Designing a nanobody against a DUF2835 family protein

The target, a DUF2835 family protein from Gammaproteobacteria: MSQARQFEIDIQISAAEWEKIYRGYYPYVKCYSTTGTRIWLPVKHLRPYVQHDGVHGRFQLHLSESNQFLSIARI

The starting binder, a 125-residue nanobody: QVQLVESGGGSVQAGGSLRLSCAASGTTDSIIIYGWFRQAPGKEREGVAALFVGSGGTYYADSVKGRFTVSLDNAKNTVYLQMNSLKPEDTALYYCAAAPVVVRDDLEEKFFAYWGQGTQVTVSA

The two are predicted to dock like this:
Amino acid sequence: MSQARQFEIDIQISAAEWEKIYRGYYPYVKCYSTTGTRIWLPVKHLRPYVQHDGVHGRFQLHLSESNQFLSIARI
Amino acid sequence: QVQLVESGGGSVQAGGSLRLSCAASGTTDSIIIYGWFRQAPGKEREGVAALFVGSGGTYYADSVKGRFTVSLDNAKNTVYLQMNSLKPEDTALYYCAAAPVVVRDDLEEKFFAYWGQGTQVTVSA
């Protein structure tokens, strides 16, 4: 079994905020887990979840023990 | 994945300067932070400097603050470490490292997924 690090993260990024990130070419977003842990995550991993009103929801994030990205999924 | 190649190491007299380079290639758009680490003979490897891609935010170890400057040339995907006012205690093997995700601003070496092979810096009295 993988020794993955797991986080539940809440993301609320308005369409306007997302557009600034995209147009500003920022490679990452700052988000917080439900336990308050700050996580810097490459923006590309959220792109599949972008809608006209931005990116919203709770996600399960899996990282390796060395913080490599493994997966993200809406929950 | 990401490959990192350091260069610019060498020998210098105390008080001198060197600039290290770290050329990054591969999927560099997944990198959030670059770090410089060093390991002196008989010591544990320690963090020296780090730089957040995009924002340009930097972190420095107290022992090098004011003397070392980390920077990034995005067009070349190359990270630099400018080392000024070098001291014999700066003698070490210097490593470039990169992290794809950062949790709690924890910059311990185990959280850097990609590493170069190192470049030697030797500072003589």

The site centers on a target strand running from Thr37 through Arg38, Ile39 and Trp40 to Pro42. Nearby on the target lie Pro27, Tyr28, Arg5 and a loop carrying Ser66, Asn67 and Gln68. The binder's CDR3 pairs with the strand, backbone to backbone, while CDR1 and CDR2 cover the area around target Tyr28 and Trp40. Numbering is sequential along each chain and follows no antibody scheme. Every structure and binding outcome here is computed rather than measured.

Binder Gly54, in CDR2, only grazes target Tyr26, Pro27 and Tyr28. What happens to binding if we go with Gly54Val? Predicted binding gets weaker, and the starting design remains the running best. The candidate has no reliable modelled pose, so we can only suppose that valine is too bulky here or cannot adopt glycine's backbone shape.

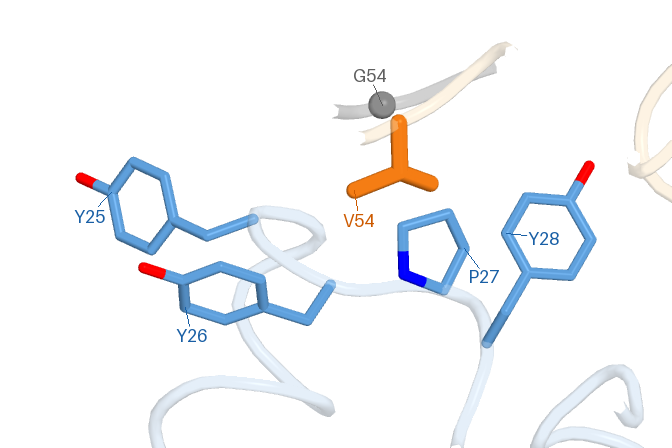
Gly54Val beside target Tyr26, Pro27 and Tyr28, with the old residue in gray, the new in orange and the target's in blue. These views use one predicted model apiece and draw its polar contacts as dashes; the text counts only contacts that most of the models share.

Binder Arg104, in CDR3, rests on target Thr37, pairs its backbone with target Arg38 and lies near target Arg5. Does Arg104Asp reduce binding to the target? No, it increases predicted binding and is carried forward. Aspartate keeps the packing and pairing and adds a hydrogen bond to the Arg38 backbone. Replacing a positive charge with a negative one probably suits this arginine-bearing surface.

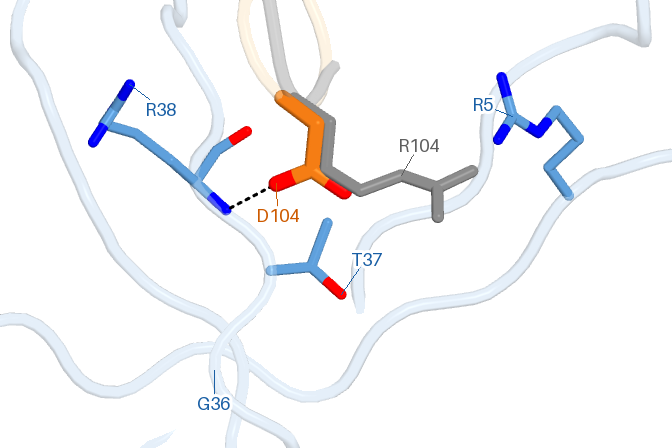
Arg104Asp with target Arg5, Thr37 and Arg38.

Binder Asp106, also in CDR3, has no lasting contact with the target. Does the Asp106Glu variant represent an improvement in binding? Yes, a predicted improvement, and it becomes the running best. Glutamate forms a salt bridge with target Arg5 and a hydrogen bond to target Asn67, although binder Asp105 loses its hydrogen bond to target Trp40. The extra methylene likely brings the same charge within reach of partners.

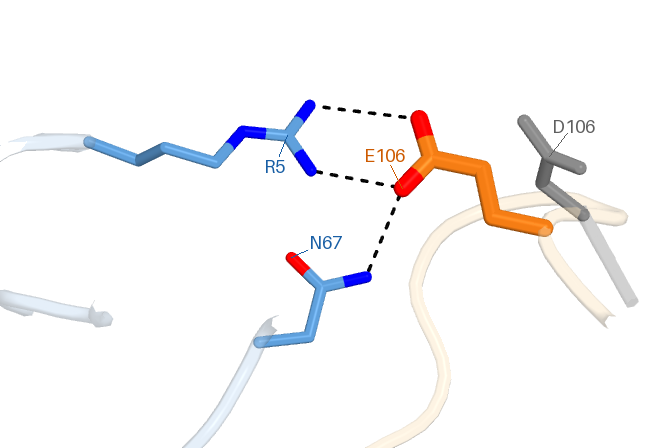
Asp106Glu with target Arg5 and Asn67.

In CDR3, binder Val103 leans on target Asn67, binder Asp104 bonds to the backbone of target Arg38, and binder Phe111 lies against target Ser66 and Asn67. What happens with Val103Thr/Asp104Gln/Phe111His? Predicted binding gets much weaker, and the candidate is dropped. The threonine makes only glancing contacts, the glutamine keeps the backbone bonds, and the histidine hydrogen-bonds to target Arg5. Binder Asp105 and Glu106 both lose their salt bridges, a plausible cause that cannot be traced to any one substitution.

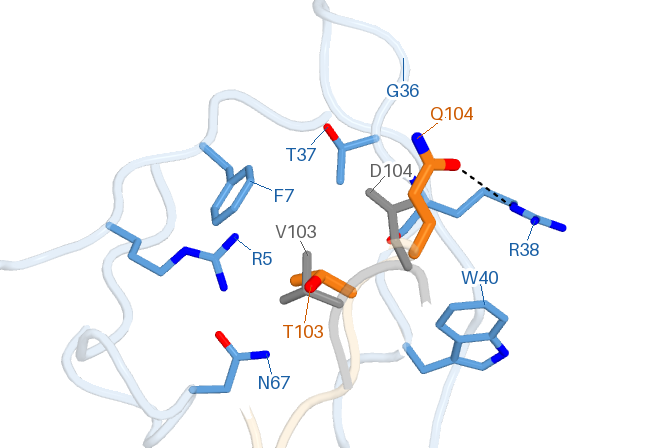
Val103Thr and Asp104Gln with target Arg5, Thr37, Arg38 and Asn67.

Binder Val102, in CDR3, meets target Trp40 through both backbone pairing and side-chain packing. Does Val102Tyr reduce binding? Yes, it reduces predicted binding, so valine stays. Tyrosine preserves both contacts, and binder Asp104 even gains a salt bridge with target Arg38, but binder Phe52 loses its hold on Trp40. The two binder rings may compete for room, though the contacts do not settle the matter.

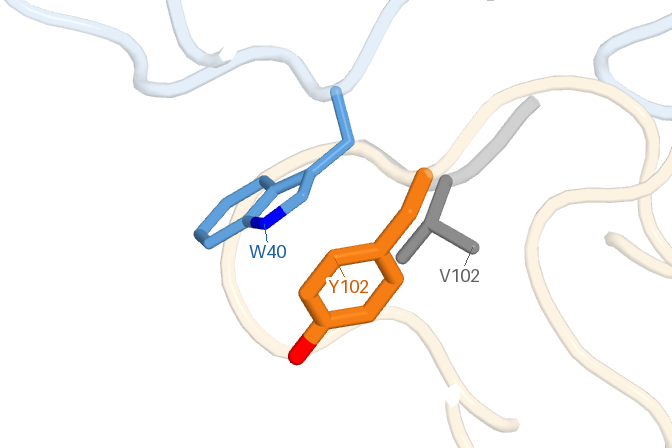
Val102Tyr with target Trp40.

Binder Phe52 in CDR2 and Val102 in CDR3 share target Trp40, while binder Phe111 covers target Ser66 and Asn67. Is Phe52Leu/Val102Phe/Phe111Tyr an improvement? Yes, modelled binding improves, and all three substitutions are carried forward. The leucine touches both target Tyr28 and Trp40, the new phenylalanine retains the pairing and packing with Trp40, and the tyrosine only skims the target. Binder Val101 gains a backbone hydrogen bond with target Asn67, while binder Ile32 leaves Trp40. The fit around the target's aromatic rings may be better, but this candidate alone cannot divide the credit.

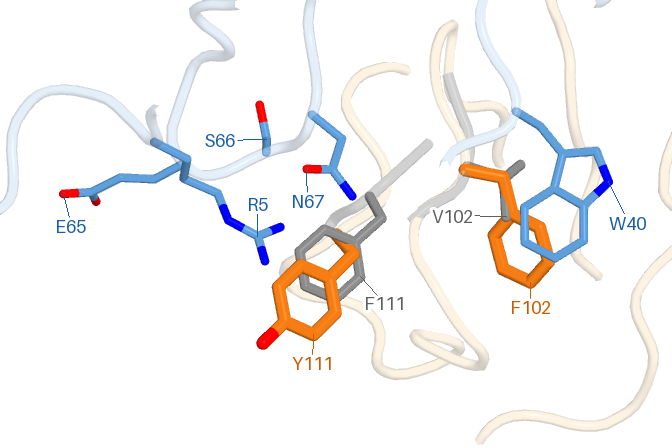
Val102Phe and Phe111Tyr with target Arg5, Trp40, Ser66 and Asn67.

Binder Asp104 sits against target Thr37 and hydrogen-bonds to the backbone of target Arg38. What happens to binding if we go with Asp104Pro? It is predicted to get much weaker, and aspartate stays. No dependable pose emerges. Proline lacks both the negative charge and a backbone amide hydrogen, and its ring probably disrupts the strand pairing.

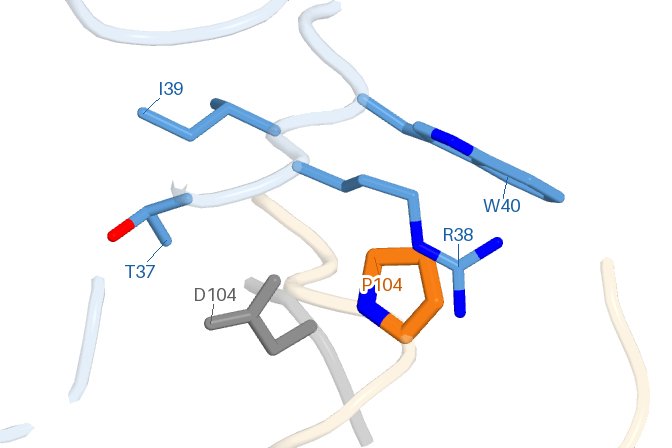
Asp104Pro with target Thr37, Arg38, Ile39 and Trp40.

Binder Leu52 nestles against target Tyr28 and Trp40. Does the reversion Leu52Phe reduce binding? Yes, computed binding falls, so leucine is kept. Phenylalanine contacts only Trp40, and binder Pro100 and Val101 lose their packing and backbone bond, respectively, with target Asn67. This candidate isolates position 52 and suggests that the smaller aliphatic side chain fits better, at least alongside binder Phe102.

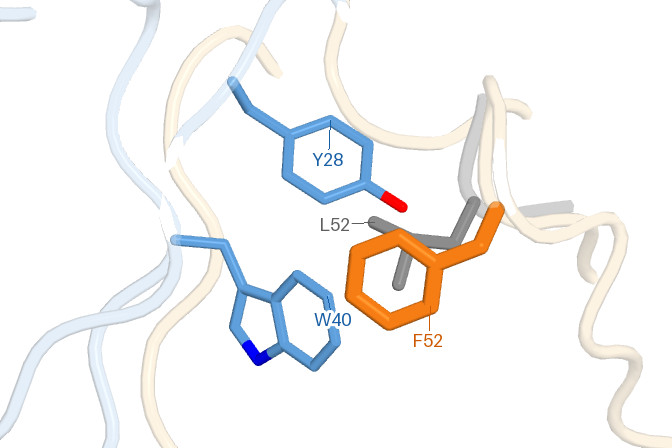
Leu52Phe with target Tyr28 and Trp40.

Binder Ser30, in CDR1, brushes target Pro42 and Lys44. In CDR2, Leu52 contacts target Tyr28 and Trp40, and binder Val53 rests on target Pro27. Does Ser30Trp/Leu52Tyr/Val53Trp represent an improvement? No, it is a large predicted regression and is discarded. Binder Trp30 packs against target Pro42 and Lys44, and binder Trp53 against target Tyr25 and Pro27, but the new tyrosine misses Tyr28. CDR3 also loses contacts with target Ile39 and Asn67 while gaining others. The combined bulk may shift the binder out of its better fit.

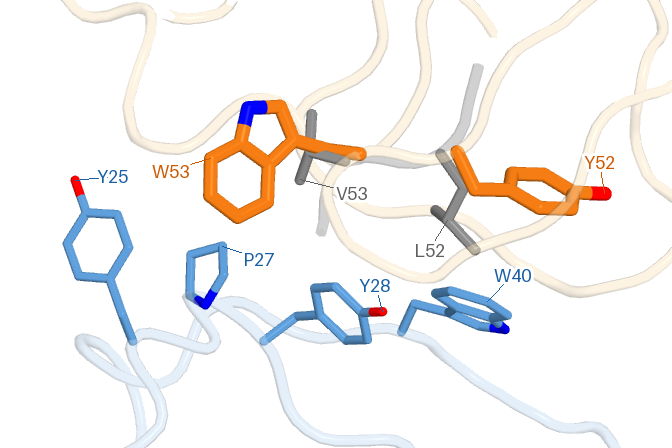
Val53Trp and Leu52Tyr with target Tyr25, Pro27, Tyr28 and Trp40.

Binder Pro100, in CDR3, lies against target Asn67 and Gln68. What happens with Pro100Met? Predicted binding improves, making this the running best. Methionine itself only brushes target Pro42. Binder Val103 now packs against target Asn67, and binder Tyr111 against target Ser66 and Asn67, while binder Val101 loses its backbone bond and Ala113 its packing with that loop. Removing proline may let CDR3 settle differently, but the contacts offer no clear explanation.

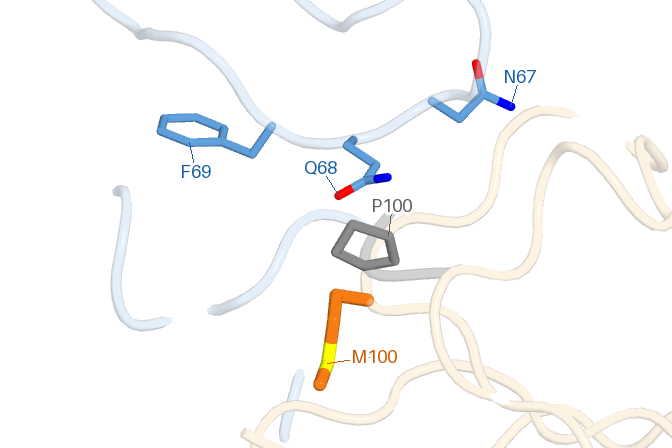
Pro100Met with target Asn67, Gln68 and Phe69.

Binder Ser55, in CDR2, makes a backbone hydrogen bond to target Tyr28. Does Ser55Gly reduce binding? No, predicted binding holds, and with no clear gain serine stays. Glycine makes no persistent contact, but binder Val53 picks up packing against Tyr28, which may offset the lost bond.

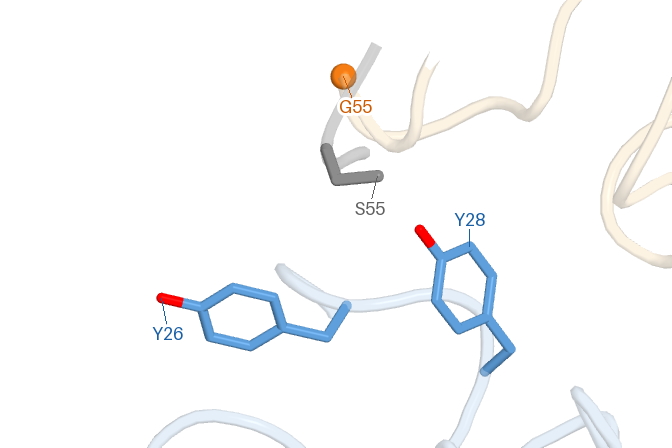
Ser55Gly with target Tyr26 and Tyr28.

Binder Ser30 has only light contact with target Pro42 and Lys44. Is the Ser30Ala variant an improvement? No, modelled binding is neither better nor worse, and the running best stands. Alanine just grazes Lys44, suggesting that the serine hydroxyl contributes little.

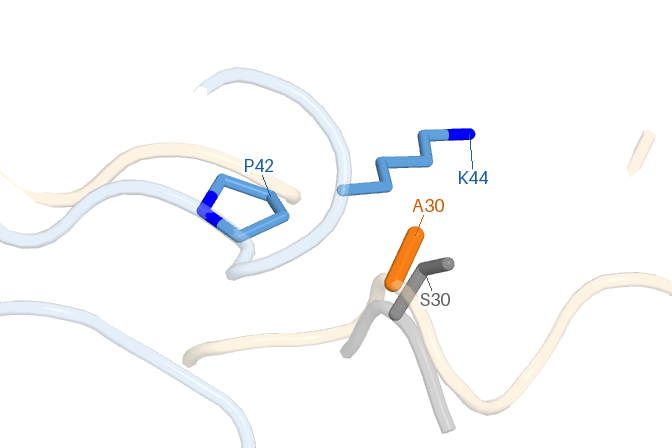
Ser30Ala with target Pro42 and Lys44.

Binder Asp29, in CDR1, scarcely reaches target Pro27, while binder Asp105 and Glu106 form salt bridges with target Arg38 and Arg5, respectively. What happens if we go with Asp29Met/Asp105Glu/Glu106Ile? Predicted binding gets much weaker, and none is kept. The methionine finds target Tyr25, and CDR2 contacts rearrange, but neither new CDR3 residue holds on to the target. Losing both salt bridges is the likely cost, though the substitutions are not separated. At position 105, keeping the charge is not enough to keep the bridge in this candidate.

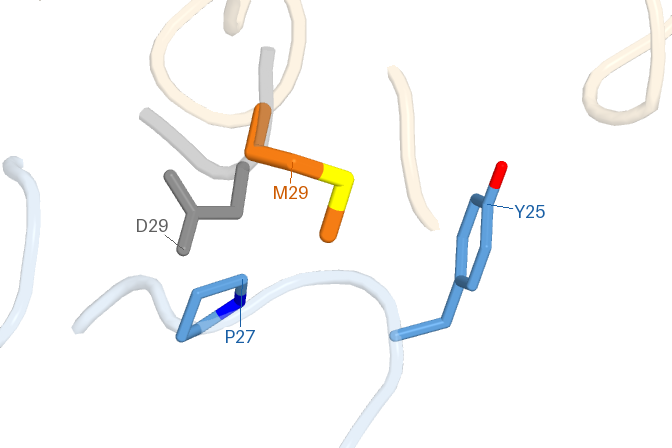
Asp29Met with target Tyr25 and Pro27.

In the running best, binder Asp104 has a salt bridge with target Arg38 as well as its backbone bonds. Binder Ser55 bonds to target Tyr28, and binder Tyr111 covers target Ser66 and Asn67. Does Ser55Gly/Asp104Ser/Tyr111Asn reduce binding? Yes, it sharply reduces predicted binding and is set aside. The glycine loses contact, the new serine keeps only the backbone pairing, and the asparagine trades packing for a backbone hydrogen bond to Asn67. Binder Glu106 also loses its salt bridge. Since Ser55Gly alone is about neutral, suspicion falls on the CDR3 substitutions.

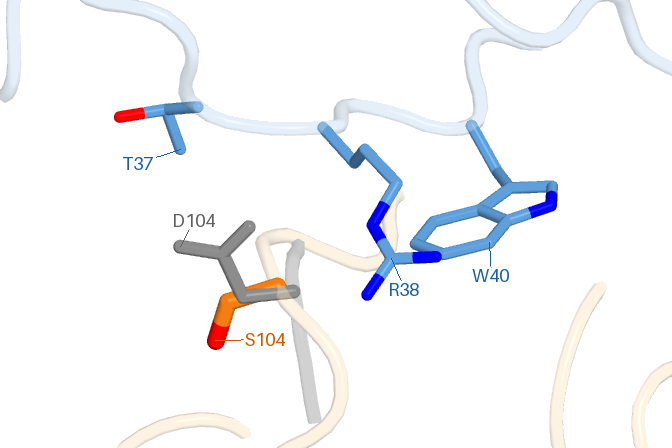
Asp104Ser with target Thr37, Arg38 and Trp40.

Binder Asp104 still touches target Thr37 and engages both the backbone and the charge of target Arg38. Does Asp104Tyr represent an improvement? No, a large regression is predicted, so aspartate remains. Tyrosine keeps the backbone pairing and packs against target Arg38 and Trp40, but it cannot form a salt bridge, and neighboring binder Asp105 loses its own. Aromatic packing appears to be a poor replacement for charge pairing here.

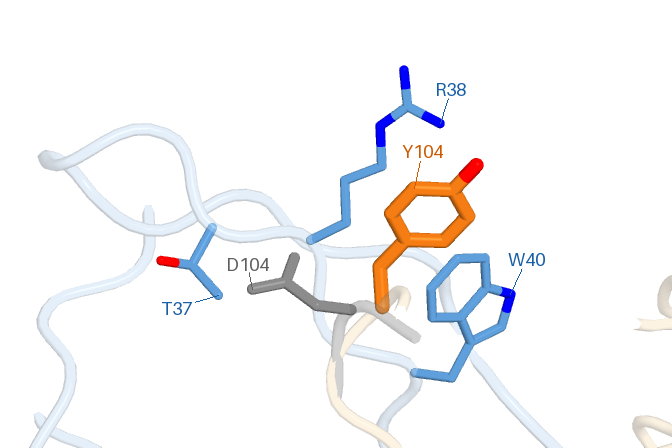
Asp104Tyr with target Thr37, Arg38 and Trp40.

Binder Ala113, near the end of CDR3, lightly touches target Gln68. What happens to binding with Ala113Ser? Very little: the prediction is roughly unchanged, and alanine stays. Serine makes the same faint contact, so this position probably matters little. A new hydrogen bond between binder Ser30 and target Lys44 brings no evident gain.

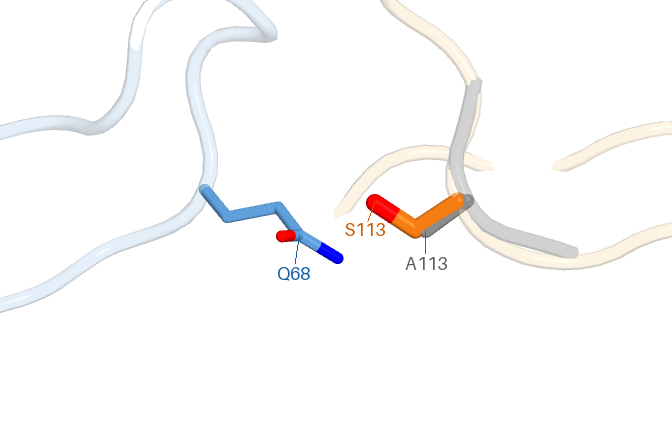
Ala113Ser with target Gln68.

The best design overall carries Phe52Leu/Pro100Met/Val102Phe/Arg104Asp/Asp106Glu/Phe111Tyr. It is predicted to bind far better than the starting design, and its interface is modelled with confidence.

Its sequence: QVQLVESGGGSVQAGGSLRLSCAASGTTDSIIIYGWFRQAPGKEREGVAALLVGSGGTYYADSVKGRFTVSLDNAKNTVYLQMNSLKPEDTALYYCAAAMVFVDDELEEKYFAYWGQGTQVTVSA

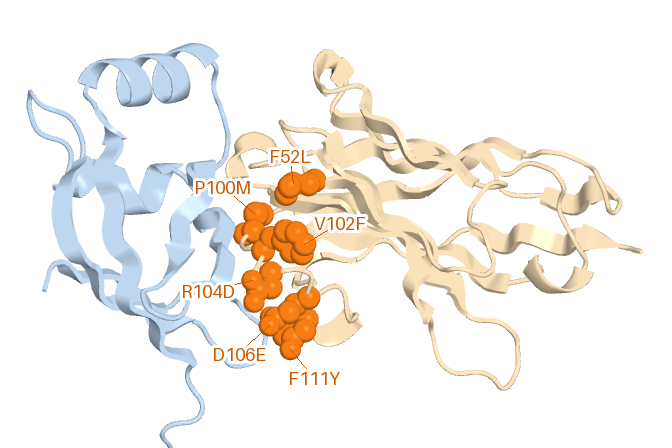
The whole final complex, with the target in pale blue, the binder in pale orange and the side chains that differ from the start as orange spheres.

The predictions favor a binder whose CDR3 pairs with the target strand through positions 102 and 104 and offers acidic side chains to the nearby arginines. Binder Asp104 and Asp105 engage target Arg38, while the longer Glu106 reaches target Arg5 and Asn67. Single substitutions directly support aspartate at 104 and glutamate at 106.

Around those charges, the predictions favor well-fitted hydrophobic packing. Binder Ile32, Leu52 and Phe102 surround target Trp40, binder Val53 covers target Pro27, and binder Val101 and Val103 meet target Pro42 and Ile39, respectively. Binder Tyr111 lies on the target's Asn67 loop. Leucine is preferred to phenylalanine at binder position 52, and methionine to proline at 100, whereas the separate merits of Phe102 and Tyr111 are untested. The small swaps at binder positions 30, 55 and 113 make little difference.

The predictions disfavor arginine, proline or tyrosine at binder position 104, valine in place of Gly54, tyrosine in place of Val102, and several large aromatics added to CDR1 and CDR2 at once. They consistently disfavor candidates that give up the salt bridges to target Arg5 or Arg38, even when new packing appears elsewhere.